A binder for this site had to cover greasy and charged surface at once. On the target, a bacterial DNA polymerase beta domain protein region, the hydrophobic F69, L70, I73 and F88 lay near the acidic D55, D57, D84 and D86 and the basic R77.

Target sequence: MQKQSFGSVTVFSLDRRRVEAALQALVETLQHREEVLAVVCFGSWARGEASVGSDIDVLVVLRDSDRPFLERIDRYRPETFPVDLDLFPYTLAEIHRGQPLARTALQTGTVLWARQPLSELLNDAP

The starting design, a 69-residue minibinder, faced this surface with its second and third helices: SSERERLIKKLIRLVKELQELASRQRDRDLRRRARRLIRYVFYYALYGGDIDDLEQFEKALERMIAELQ

Predicted structure:
């Protein structure tokens, strides 16, 4: 356990390890689904600016989907997560139409996993 | 279409109602679920969701409002 000048910083360090482990578990679950092409963490967690109670933003890049968006959330969202998780399961087609949140994630986020290099995935749309 | 316009107007009304309820909700998990649903409305449903998506969001918003009342 990492100690600092006050207990709140120690709690942040422990919570970060839990979150990182949960993200790895999420990636492992998602990478087994053939339609999932990449998982990207973005927002305050990706920038290292997260505080206690911050949401985790995760882009899930899908090859395609015949599911309405809320059904995709149910399919890909883990049952539990140690902090609030906002999952954004967008298809390549939706990303290519210029979805602003996906653009932000791809420009500023951290690629947790990809089936192949992201530049190749984005060039093969749809 | 007039159906899409009607649904969008209804979604906006439901979001306003849910925002008010969520602001007074003491249960942290319910408040977070409501706010997340509102975020999805703005980032997906209103940005290009089709009629089926909008109808699912309408039902989800109505259920969440009922839960917070």
């Amino acid at each position: 356990m990492q100690k600092q000048s006050f207990g709140s910083v120690t709690v942040f360090s422990l919570d970060r390890r839990r979150v990182e482990a949960a993200l790895q578990a999420l990636v492992e679950t998602l990478q087994h689904r053939e339609e999932v092409l990449a998982v990207v963490c973005f927002g305050s967690w990706a920038r290292g600016e997260a505080s206690v109670g911050s949401d985790i933003d995760v882009l899930v890049v899908l090859r395609d989907s015949d599911r309405p968006f809320l059904e995709r959330i149910d399919r890909y969202r883990p049952e539990t997560f140690p902090v609030d998780l906002d999952l954004f399961p967008y298809t390549l087609a939706e990303i290519h139409r210029g979805q602003p949140l996906a653009r932000t994630a791809l420009q500023t986020g951290t690629v947790l996993w990809a089936r192949q290099p992201l530049s190749e995935l984005l060039n093969d749309a749809p | 279409s007039s159906e899409r316009e009607r649904l969008i107007k209804k979604l906006i009304r439901l979001v306003k109602e849910l925002q008010e309820l969520a602001s007074r909700q003491r249960d942290r998990d319910l408040r977070r679920r409501a706010r997340r649903l509102i975020r999805y409305v703005f980032y997906y449903a209103l940005y290009g969701g089709d009629i089926d998506d909008l109808e699912q969001f309408e039902k989800a918003l109505e259920r969440m409002i009922a839960e917070l009342q």

All structures and outcomes here were computed, with predicted interface scores standing in for measured affinities.

## Trial 1: Y40M/Q56W

In helix 2, the binder's Y40 packed against target F69, I73, L87 and F88 and hydrogen-bonded to the L87 backbone. In helix 3, Q56 lay against target P68 and E71, hydrogen-bonding to the latter. Y40M/Q56W was predicted to be severely damaging. No reliable bound structure emerged, and either substitution could have been responsible.

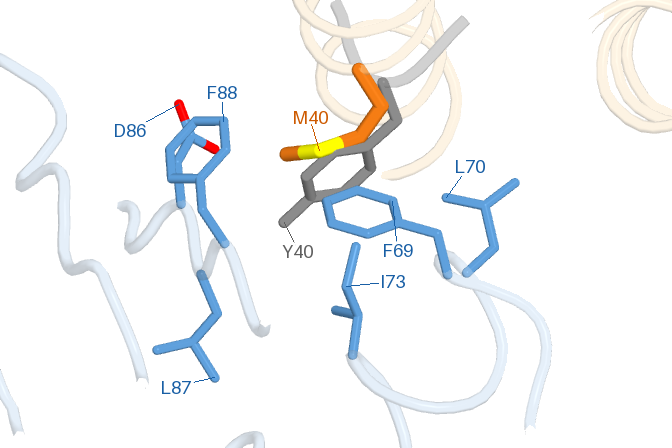
Y40M near target F69, I73, L87 and F88; close-ups show the old side chain in gray, the new in orange and target residues in blue. These views use one predicted model apiece and draw its polar contacts as dashes; only those that persist from model to model count as bonds in the text.

## Trial 2: Q56A

Q56A alone removed the amide that bonded to target E71. The design was far inferior by the score. Alanine only grazed target L70, suggesting that glutamine's reach and hydrogen bond both mattered.

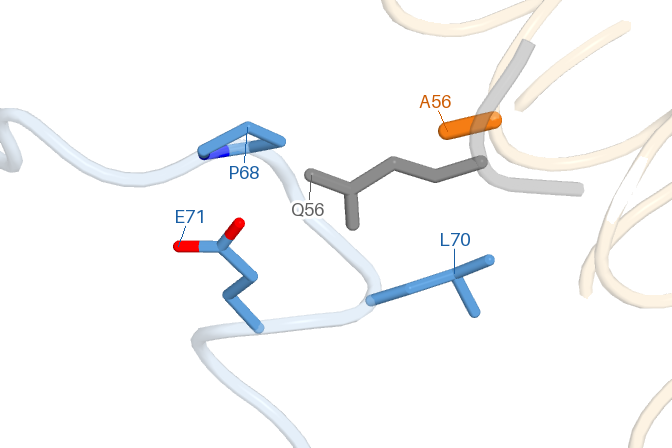
Q56A beside target P68, L70 and E71.

## Trial 3: Q56N/F57Y

Q56N shortened that same amide side chain, while F57Y added a hydroxyl to a binder ring resting on target F69 and L70. The model rated the pair much less likely to bind and could not place the binder with confidence. Asparagine may have fallen short of E71, or the hydroxyl may have suited its oily surroundings poorly.

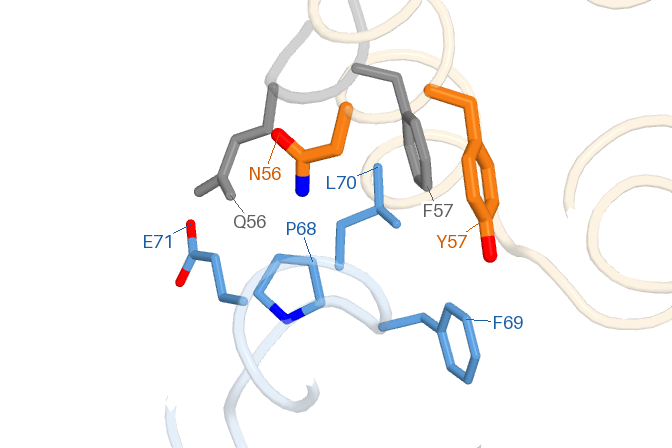
Q56N/F57Y with target P68, F69, L70 and E71.

## Trial 4: Y44V

The binder's Y44, in helix 2, packed against target F69, Y90 and E94 and hydrogen-bonded to R72 and E94. Replacing it with valine was predicted to be very damaging. Only the F69 contact survived, probably because valine had neither the length nor the hydroxyl to engage the others.

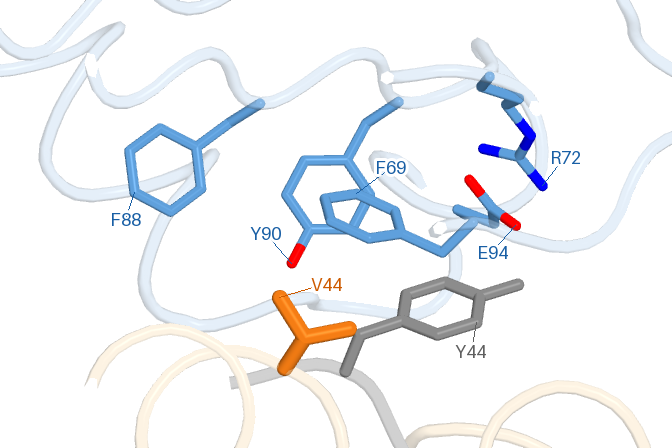
Y44V among target F69, R72, Y90 and E94.

## Trial 5: R36A

R36 on binder helix 2 lay against target D86, but also near the like-charged R77. R36A proved inferior by the score. Alanine scarcely reached D86, so arginine's contact with that acid was apparently worth more than any repulsion cost.

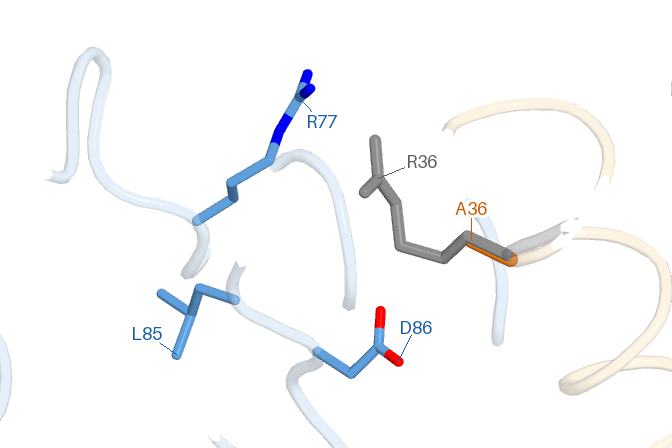
R36A near target R77 and D86.

## Trial 6: R28N/Q56Y

R28N changed a helix 2 residue that just brushed target G53, and Q56Y replaced the hydrogen-bond partner of target E71. Together they left the design less likely to bind, by the model. N28 found no stable contact, while Y56 packed against P68, L70 and E71 without the hydrogen bond. Packing may have been an incomplete replacement, though R28N could also have contributed.

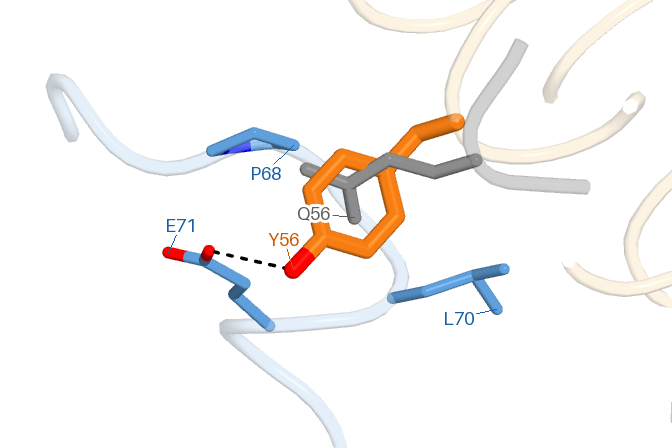
Q56Y against target P68, L70 and E71.

## Trial 7: Y43F

Y43, in binder helix 2, touched target L101 and made backbone hydrogen bonds with Y90 and Q99. Y43F was predicted to be tolerated, with no clear change, and was not carried forward. Phenylalanine kept the Y90 and L101 contacts, so the hydroxyl and the Q99 bond seemed dispensable.

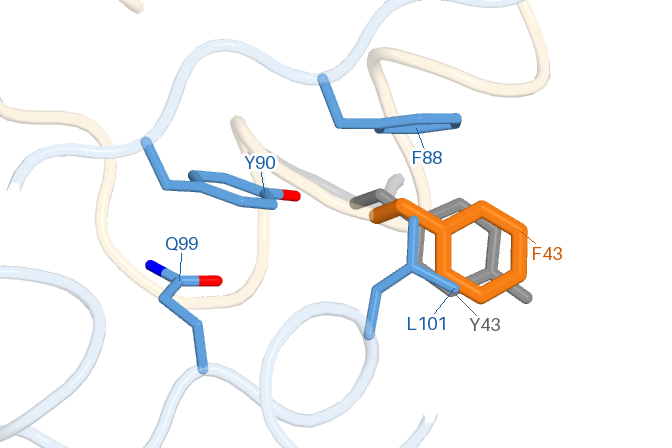
Y43F with target Y90, Q99 and L101.

## Trial 8: R32L/Y47A

On binder helix 2, R32 formed a salt bridge with target D84, while Y47 lay against Q99 and P100 and hydrogen-bonded to the G98 backbone. By the score, R32L/Y47A was inferior. Both replacements made only glancing contact, and the cost could not be divided between the lost salt bridge and the lost ring.

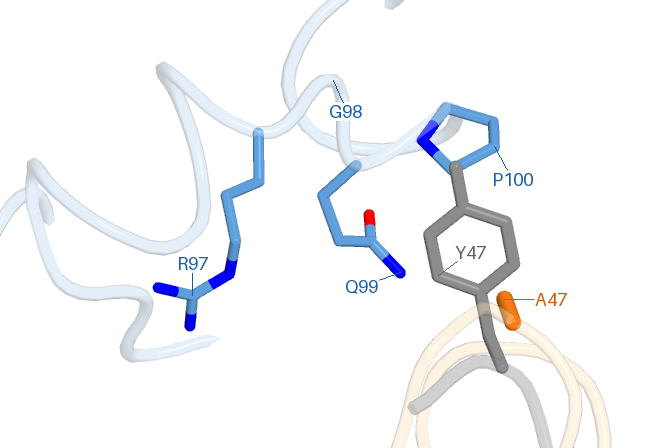
Y47A beside target G98, Q99 and P100.

## Trial 9: R39Y

The binder's R39, also in helix 2, formed salt bridges with target D57 and D86 and packed against D86 and F88. R39Y was predicted to be damaging. Tyrosine reached F88 and L101 but gave up the salt bridges, which suggested that positive charge was more useful here than aromatic packing.

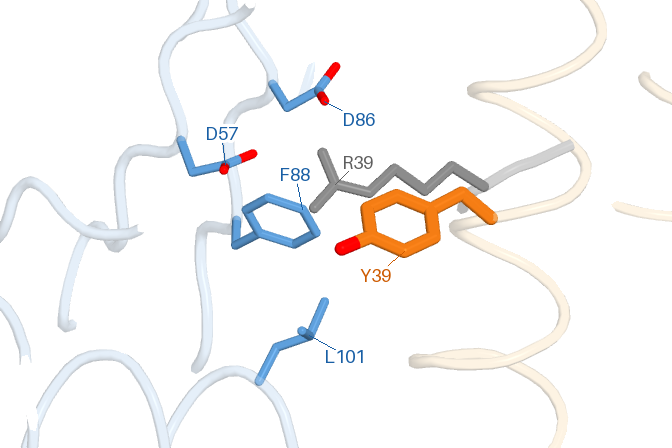
R39Y among target D57, D86, F88 and L101.

## Trial 10: R36E

R36E reversed the binder's charge between target R77 and D86, where arginine had leaned on the acid. The result was much less likely to bind, by the model. Glutamate did pair with R77, but it also brought negative charge close to D86. As with alanine, suiting D86 seemed to matter more.

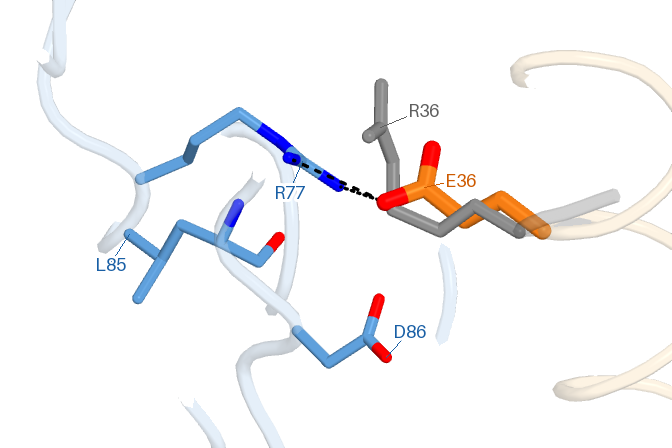
R36E with target R77 and D86.

## Trial 11: Y43I/A60L

Y43I replaced the binder ring touching target L101, and A60L enlarged a helix 3 residue that grazed target L70. The combination was far inferior by the score. With no trustworthy complex to inspect, neither substitution could be singled out.

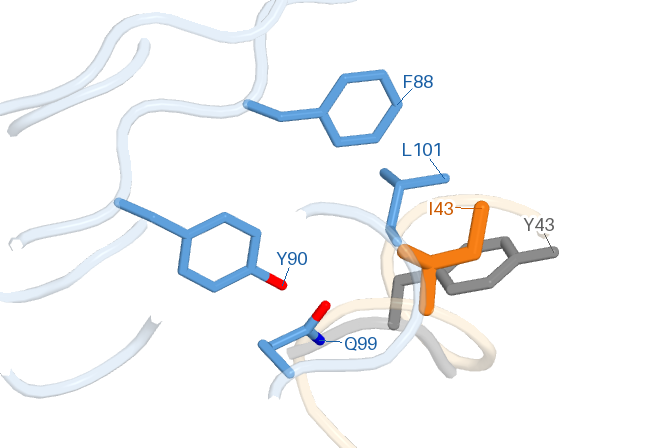
Y43I near target F88, Y90, Q99 and L101.

## Trial 12: R32N/D52E

R32N exchanged the binder's salt-bridge partner for target D84 for a neutral amide. D52E lengthened a helix 3 residue that had no lasting target contact. The pair was predicted to be advantageous and became the best design so far. N32 hydrogen-bonded to D84 and packed against it, while E52 reached P68 despite the like charge of nearby E71. Either new contact might explain the gain.

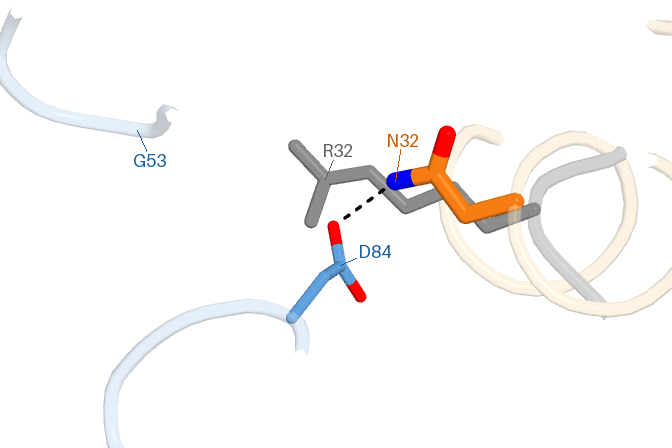
R32N beside target G53 and D84.

## Trial 13: R28L/Y44A

With R32N/D52E carried forward, binder R28 hydrogen-bonded to the target's G53 backbone, and Y44 still engaged F69, R72, Y90 and E94. R28L/Y44A was predicted to be severely damaging. Neither new residue held on to the target, and N32 lost D84. Given the earlier valine result, removing Y44 was a plausible cause, though it was not isolated here.

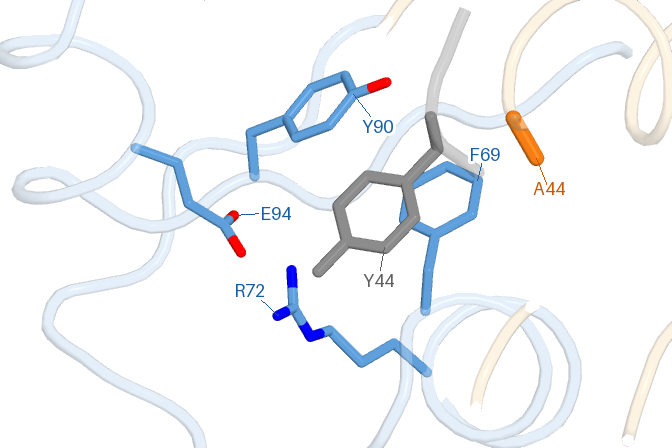
Y44A with target F69, R72, Y90 and E94.

## Trial 14: Y44V

Y44V was tried again, now on the R32N/D52E design, removing the same ring and its bonds to target R72 and E94. It was far inferior by the score. Valine again touched only F69, and binder N32 lost D84, hinting that the tyrosine helped seat the whole helix.

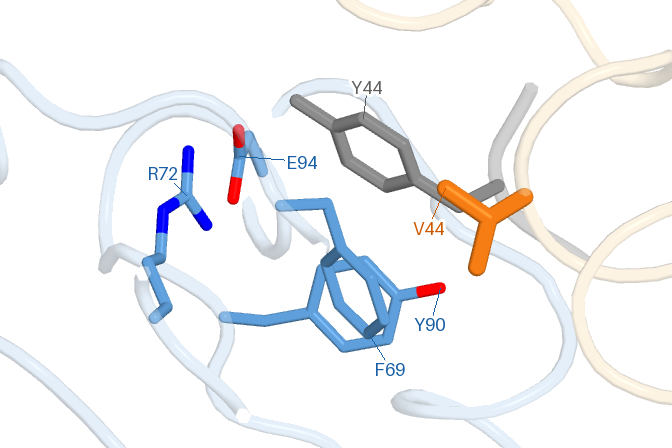
Y44V amid target F69, R72, Y90 and E94.

## Trial 15: Y43V

In the best design so far, binder Y43 touched target L101 and made a backbone hydrogen bond with Y90. Y43V was more likely to bind, by the model, and was carried forward. Valine packed against F88 instead, while binder R36 lost a salt bridge it had made with D86. A compact side chain may have fitted better against F88, but the contacts did not fully explain the gain.

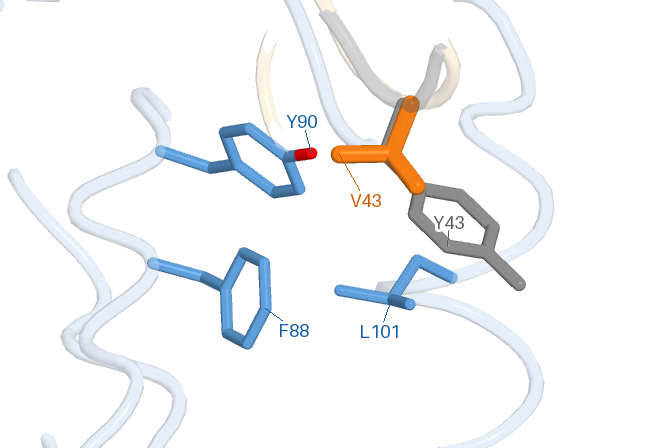
Y43V near target F88, Y90 and L101.

## Trial 16: R36Y

R36Y put a neutral ring where the binder's arginine lay against target D86 and near R77. It was predicted to be very damaging. Tyrosine packed against D84 and D86 and hydrogen-bonded to D84, but binder N32 lost its packing on D84, and Y47 lost G98 and Q99. Like alanine and glutamate, tyrosine offered no positive charge to this acidic strand, a possible common cause.

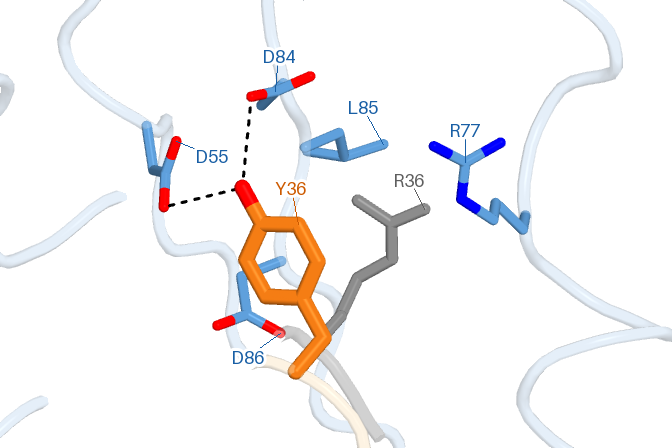
R36Y among target R77, D84 and D86.

## What the predictions favor

The best design overall, R32N/Y43V/D52E, was far superior to the start by the score and had a confidently modelled interface: SSERERLIKKLIRLVKELQELASRQRDRDLRNRARRLIRYVFVYALYGGDIEDLEQFEKALERMIAELQ

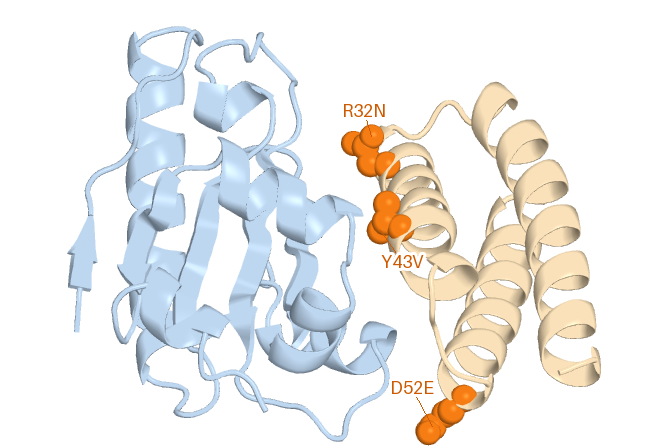
The final complex, with the target in pale blue, the binder in pale orange and side chains differing from the start as orange spheres.

The predictions favored positive charge facing the target's acids: arginine at binder position 36, even beside R77, and at 39, bridging D57 and D86. In the final model, binder R28 also paired with D84, and R35 with D55 and D86.

Around target F69, they favored tyrosine at 44, which combined packing with hydrogen bonds, and glutamine at 56, which reached E71. Binder Y40 and F57 covered the hydrophobic patch and Y47 held the G98–P100 loop, but these were only changed in pairs, so their individual value remained uncertain. Valine was preferred at 43, against F88, while N32 and E52 were supported only together.

The changes to avoid, by the model, were shrinking Y44 or Q56 and giving up the positive charge at 36 or 39, even for a new salt bridge or more aromatic packing.